Fitting a minibinder to a bacterial methyltransferase

The surface covered by this binder is a largely hydrophobic stretch of helix and loop, edged with charged and polar side chains, on a bacterial type 11 methyltransferase. The binder is a 71-residue miniprotein that lays two helices and their connecting loop across it. All structures here are models, and the effects on binding are estimates that no experiment has tested.

Target sequence: MSNTVSAATLYDRTYFDYQREMGVFGGWANGPFFQPYIKPSDKVIDFGCGGGYLLKQLTCGEKMGIEINDQARLVATHNGIQTVSSAHDIADNWADVIISSHALEHTSRPLDEITLLKDKLRPGGLIVFIVPSEGASNAFNPKNPDHHLYTWSPMCLGNLFHQAGFSVVSAKALIHRWPPLYKFIAKFGRGVFDLSCRLYGFLRIPQYVQSRVVAQK

Starting binder: MKGLSKKEKKKLKMIAIALAMFGAIILGLVFDLKNGASSPENYSEEELATLDAYLEEFEAVFDKTMEAIRS

Modelled complex:
């Protein structure tokens, strides 16, 4: 072939297949971090829903994704997930629970974002956010593809939600990180997978953990 | 493995699984330390290809080991 053209085309399709597989696996893997806070009848917003794979995994009533990336919203629609590009497009008090996984750290004004989201949550509703907490050893590297603008320890994450007017139920580290060979490990079931993620997460603490906040409107 | 009881074969299977899990975690740690602290969603196409190759080799060795224990 013009290997450049065919290889690029084949590579793009293979990469799309990988992204889909990763999304499906991630929904399965991460769903249990949110499901305990969600009742089967709840209306749920996912802030920064990406392709909708987390929402797809959850057992709840209605699902709504917020996602600014047009291509990600197309994937989410393909997954059966209703999406909007802005929280402004959601009726006030619509949600029983608002969740987010690895999205807030990309926003320019995170306090403004969660304050807006509070308006979309019913009185007494819950908001559950998981964000990275990167260790001090992470020097700036312009080639890093994450482009995080923020990182929060559990204390800072709790303070952020408190400042927005939420009642913070908990703000704690979540020690769970996928080992690179997670596909092999996961073949042995959820229990083995989660144990390996807790062990691997513990081994990587100096460099990275996750922070999870649970707060009530 | 000639001369092994059902109990001995089961014990060997458990040991093989434990070693495979430990090995997968260690190989993954070495990979991450060599390639920076990327998460799975941020691995480059080259890193993903490397991990796929590791996965194939690791699974092949594991499957052969489990087959040898059963026979």
């Amino acid at each position: 072939m013009s290997n450049t053209v065919s290889a690029a085309t084949l590579y793009d399709r293979t990469y799309f297949d990988y992204q889909r597989e990763m999304g499906v696996f991630g929904g399965w893997a991460n769903g249990p971090f949110f499901q305990p806070y969600i009742k089967p009848s709840d209306k749920v917003i996912d802030f920064g829903c990406g392709g909708g794979y987390l929402l797809k995994q959850l057992t709840c009533g209605e699902k709504m994704g917020i996602e600014i990336n047009d291509q990600a919203r197309l994937v989410a629609t393909h997954n059966g997930i209703q999406t909007v590009s802005s929280a402004h497009d959601i009726a006030d008090n619509w949600a029983d629970v608002i969740i987010s996984s690895h999205a807030l750290e990309h926003t320019s004004r995170p306090l403004d974002e969660i304050t807006l989201l509070k308006d979309k949550l019913r009185p007494g509703g819950l908001i559950v956010f998981i964000v990275p907490s990167e260790g001090a050893s992470n020097a700036f590297n312009p080639k890093n593809p994450d482009h995080h603008l923020y990182t929060w320890s559990p204390m800072c994450l709790g303070n952020l939600f408190h400042q927005a007017g939420f009642s913070v139920v908990s703000a704690k580290a979540l020690i769970h990180r996928w080992p690179p060979l997670y596909k092999f490990i996961a073949k042995f079931g959820r229990g083995v997978f989660d144990l390996s993620c807790r062990l691997y997460g513990f081994l990587r603490i100096p460099q990275y953990v996750q922070s999870r906040v649970v707060a009530q409107k | 493995m000639k001369g092994l009881s059902k109990k001995e074969k089961k014990k060997l299977k458990m040991i093989a699984i434990a070693l495979a899990m430990f090995g997968a975690i260690i190989l993954g740690l070495v990979f991450d330390l060599k390639n920076g602290a990327s998460s799975p969603e941020n691995y480059s196409e080259e890193e993903l290809a490397t991990l796929d190759a590791y996965l194939e080799e690791f699974e092949a060795v594991f499957d052969k080991t489990m087959e040898a224990i059963r026979s």

The binder's first helix runs along target residues P180, L181, F184, I185, F188 and Y200. Its loop reaches target P145 and D146, and its second helix passes target Y18, K183, F184 and K187. Each mutant is made from, and compared with, the best design so far, called the incumbent. Edited positions always belong to the binder.

Mutant 1 changes G to L at position 28, P to M at position 40 and N to I at position 42. The glycine's backbone hydrogen-bonds to target Y200, the proline rests on target M22, W178 and Y182, and the asparagine touches target P145 and hydrogen-bonds to D146. Predicted affinity is far lower, and no reliable complex emerges. Leucine may crowd Y200, and isoleucine has no side-chain donor for D146, but the causes cannot be separated.

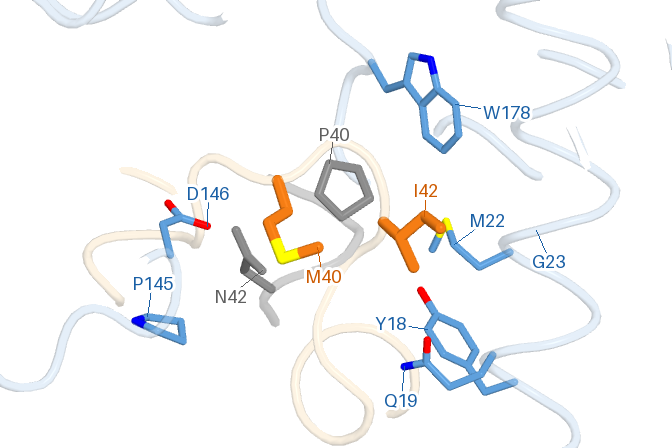
P to M at position 40 and N to I at position 42, overlaid on the incumbent's pose near target M22, P145, D146 and W178, with old side chains gray, new ones orange and target residues blue. Throughout, dashed lines are the polar contacts of just the one model drawn; the text follows the consensus of the predictions, so the two can differ.

Mutant 2 swaps G to N at position 3, a loop site with no lasting target contact. Predicted affinity is essentially unchanged. The asparagine also stays clear of the target, and the starting design remains the incumbent.

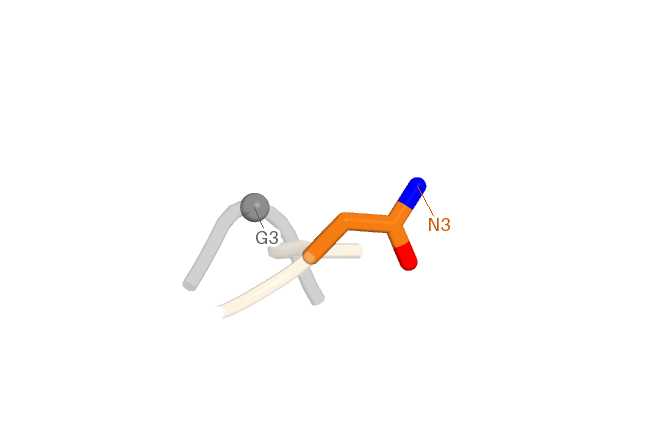
G to N at position 3, with no target residue near enough to draw.

Mutant 3 pairs Y to K at position 54 with F to M at position 58. In the second helix, the tyrosine grazes target L181 and the phenylalanine leans on target F184. The mutant is predicted to bind much worse, with no dependable placement. Losing both rings may weaken the hydrophobic face, the binder's own fold, or both.

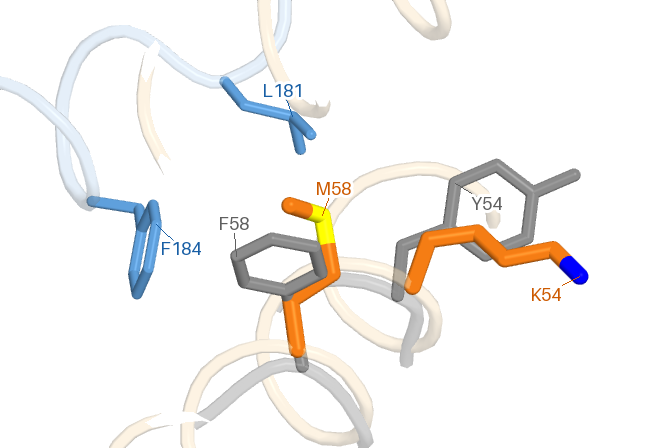
Y to K at position 54 and F to M at position 58, beside target L181 and F184.

Mutant 4 makes G to A at position 28 and L to N at position 48. The glycine supplies the backbone bond to target Y200, while the leucine lies against target Y15 and Y18. It scores far below the incumbent, and its position on the target is uncertain. Both replacements of G28 accompany large losses, suggesting a tight space, though neither is tested alone.

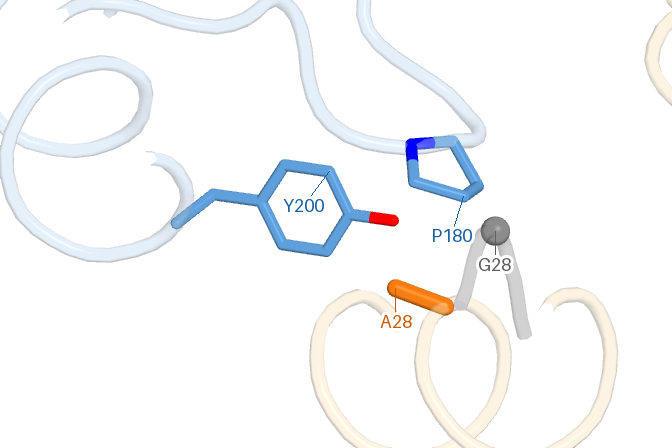
G to A at position 28, near target P180 and Y200.

Mutant 5 has one edit, A to M at position 20, where the first helix meets target F184. The modelled interface deteriorates sharply, leaving no convincing arrangement. Alanine probably lets the helix approach the ring more closely than a long side chain allows.

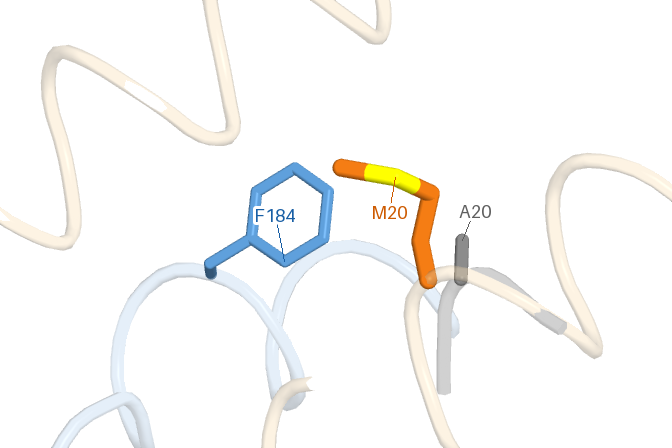
A to M at position 20, next to target F184.

Mutant 6 combines L to A at position 27, L to W at position 29 and S to D at position 38. The leucines contact target L181 and Y200 respectively, and the serine brushes target R177. Together the edits are expected to reduce affinity greatly, and the binder cannot be placed reliably. A cavity at 27, excess bulk at 29 or repulsion from target D146 could each contribute.

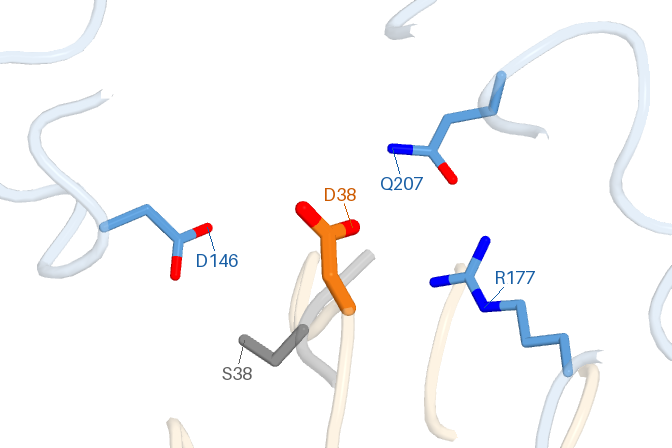
S to D at position 38, overlaid on the incumbent's pose near target D146, R177 and Q207.

Mutant 7 tries S to K at position 38, replacing the loop serine that skims target R177. It is predicted to bind better and becomes the incumbent. The lysine lies against target P145, and binder S39 gains a hydrogen bond to target D146. Binder I25 gains contact with target Y200, although binder D32 loses its salt bridge to target R204 and binder P40 leaves target W178 and Y182. Lysine's reach and its positive charge near D146 plausibly help seat the loop.

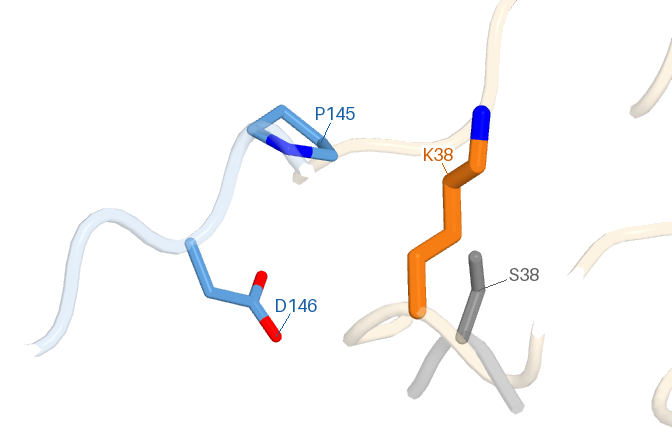
S to K at position 38, with target P145 and D146.

Mutant 8 introduces Y to L at position 54 and F to P at position 58. Both rings now touch target L181, and the phenylalanine also meets F184. Predicted affinity is much lower, with no trustworthy binding geometry. Proline likely disrupts the helix, and as in mutant 3, both aromatic side chains are gone.

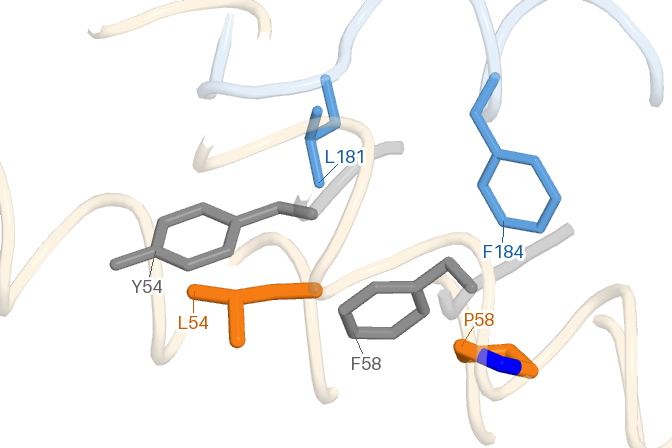
Y to L at position 54 and F to P at position 58, near target L181 and F184.

Mutant 9 brings N to H at position 42 and L to K at position 48. The asparagine contacts target P145 and hydrogen-bonds to D146, and the leucine rests on target Y18. This mutant scores above the incumbent, so both edits carry forward. Histidine keeps the asparagine's contacts, and lysine still lies on Y18, presumably through its hydrocarbon stem. Binder P40 regains target W178 and Y182, while binder S39 and E41 lose hydrogen bonds to target D146 and Q19. The loop may sit better, but neither edit can claim the gain alone.

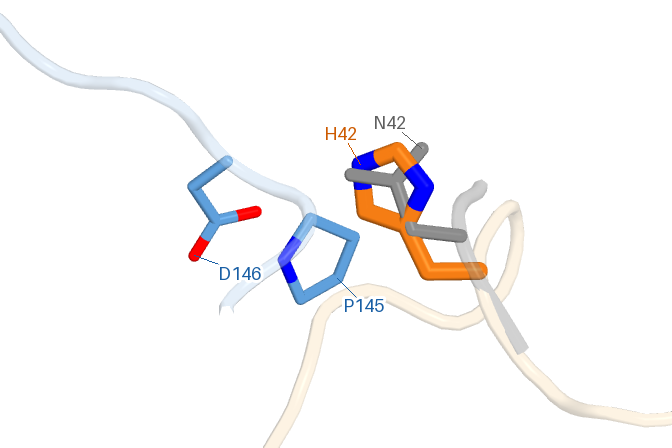
N to H at position 42, facing target P145 and D146.

Mutant 10 changes A to Q at position 24, a first-helix site nestled among target L181, F184 and I185. It is predicted to bind far worse. The glutamine trades I185 for target P179 and hydrogen-bonds to target S196, while binder M21 slips off target V192 and binder H42 loses its bond to target D146. The new bond probably cannot repay the cost of forcing a larger, polar group into a snug hydrophobic site.

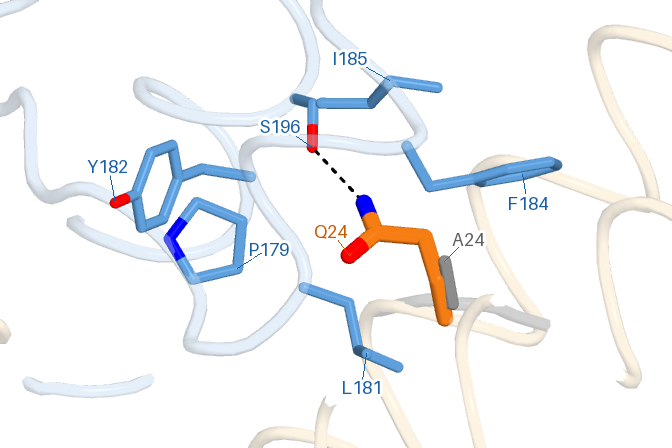
A to Q at position 24, among target P179, L181, F184, I185 and S196.

Mutant 11 makes A to L at position 20, H to D at position 42 and E to K at position 45. The alanine contacts target F184 and F188, the histidine engages target P145 and D146, and the glutamate grazes target Y11. The modelled interface deteriorates badly. Leucine keeps only F184, neither D42 nor K45 holds a steady contact, and the first helix loses packing against target L195 and L199. Crowding at 20 and repulsion between binder D42 and target D146 are both plausible.

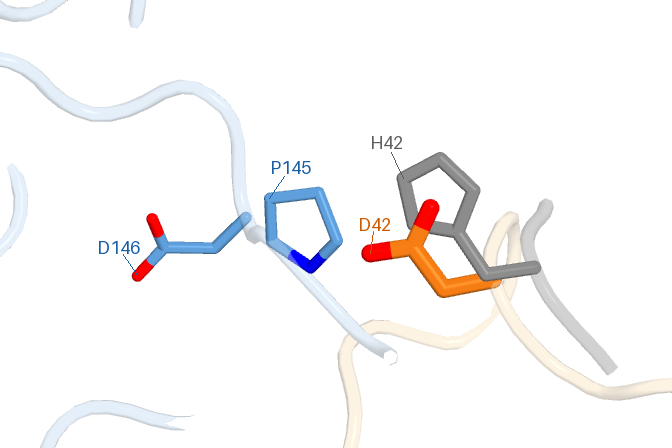
H to D at position 42, near target P145 and D146.

Mutant 12 tests E to S at position 41, a loop residue in glancing contact with target Y18, Q19 and M22. It scores about level with the incumbent, which stays. Serine still brushes Q19 and M22, so the glutamate side chain appears to contribute little.

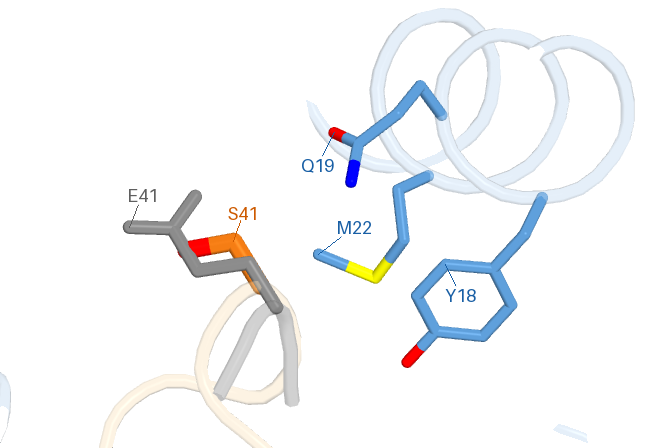
E to S at position 41, alongside target Y18, Q19 and M22.

Mutant 13 substitutes K to L at position 38, where the incumbent's lysine only skims target R177. The edit is expected to reduce affinity. Leucine makes faint contact with target N144, D146, R177 and Q207, and a new salt bridge from binder D32 to R177 does not offset the loss. These polar surroundings probably suit a flexible, positive side chain better than a purely hydrophobic one.

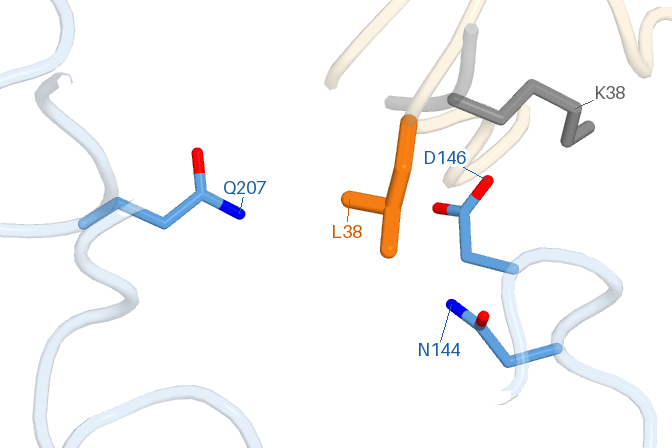
K to L at position 38, near target N144, D146 and Q207.

Mutant 14 joins A to K at position 24, F to Y at position 31 and E to Q at position 41. The alanine sits among target L181, F184 and I185, the phenylalanine covers target P180, and the glutamate lightly touches target Y18, Q19 and M22. Predicted affinity is far lower, and the model finds no credible fit. Given mutant 10, a long, charged residue at 24 is the likeliest cause.

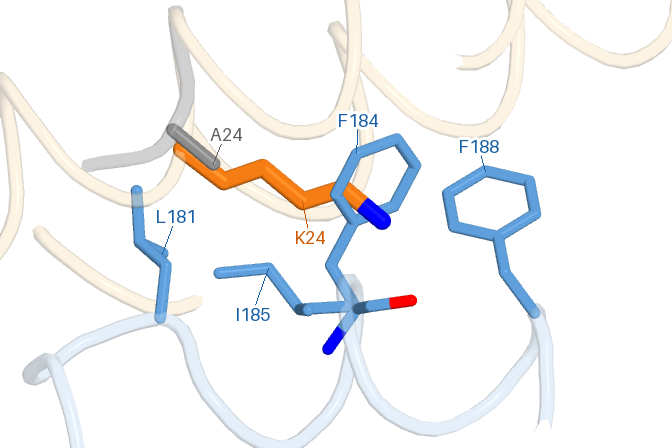
A to K at position 24, overlaid on the incumbent's pose by target L181, F184, I185 and F188.

Mutant 15 makes L to V at position 27, L to I at position 51 and L to E at position 55. These leucines contact target L181, target P180 and L181, and target K183 and F184, respectively. The modelled interface improves, and all three edits enter the incumbent. Valine keeps L181 and isoleucine keeps P180. Glutamate lies against L181, K183 and F184, hydrogen-bonds to the backbone of K183 and F184, and forms a salt bridge with K183, as binder D52 now does too. An acid may suit the exposed backbone NH groups at the start of this target helix, though its effect is not isolated.

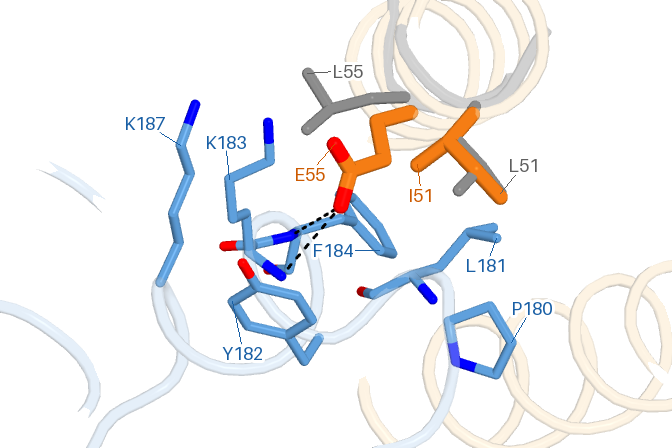
L to I at position 51 and L to E at position 55, against target P180, L181, K183, F184 and K187.

Mutant 16 combines A to G at position 20, P to A at position 40 and K to E at position 48. The alanine contacts target F184 and F188, the proline rests on target M22 and Y182 with a backbone bond to Y18, and the lysine lies on target Y18. It scores far below the incumbent. The binder shifts: G20 and E48 retain only faint contacts, A40 lands on target E134, and binder E41 comes close to the like-charged target E105. Lost packing and a more flexible backbone may both be responsible.

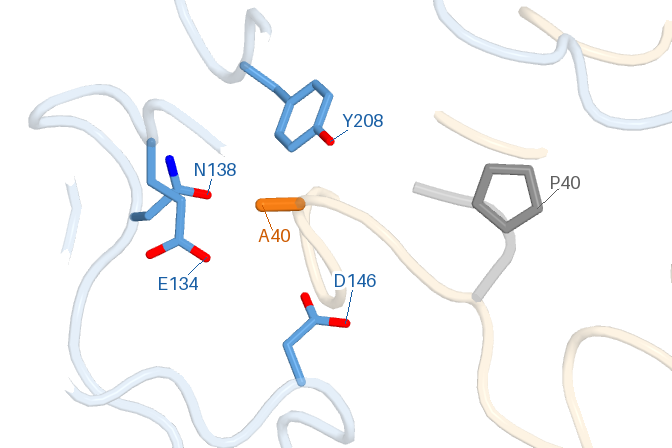
P to A at position 40, overlaid on the mutant's pose with target E134, N138, D146 and Y208.

The best design overall is mutant 15, which carries V27, K38, H42, K48, I51 and E55. It is predicted to bind far better than the starting design, and its interface is modelled with confidence.

Final binder: MKGLSKKEKKKLKMIAIALAMFGAIIVGLVFDLKNGAKSPEHYSEEEKATIDAYEEEFEAVFDKTMEAIRS

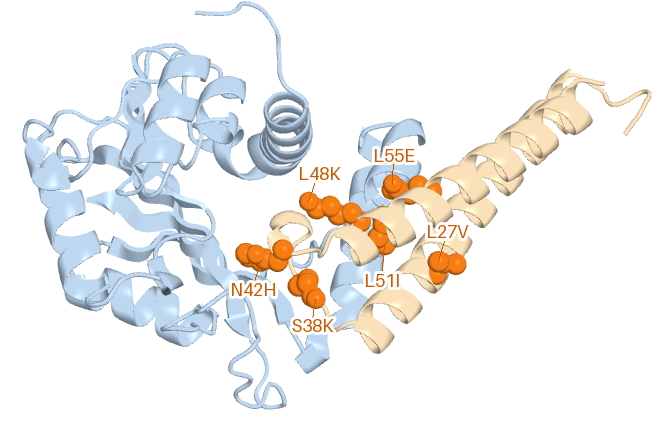
The final complex, with the target pale blue, the binder pale orange and side chains that differ from the start as orange spheres.

For this target, the predictions favor a close hydrophobic fit along the first helix. Binder I17, M21, F22, I25, V27, L29 and F31 cover the strip from target P180 to Y200, while binder Y54, F58 and F62 add aromatic packing around target L181, F184 and F188. Alanine is favored at binder positions 20 and 24, where larger residues should be avoided. The case for keeping binder G28, P40, Y54 and F58 rests only on combined edits.

At the rim, the predictions favor matching polarity: lysine over leucine or serine at binder position 38, a hydrogen-bond donor at 42 near target D146, and a long side chain at 48 against target Y18. Acids at binder positions 52, 55 and 59 complement target K183 and K187. Acids facing target D146 and proline within the second helix look best avoided, though both appear only alongside other edits.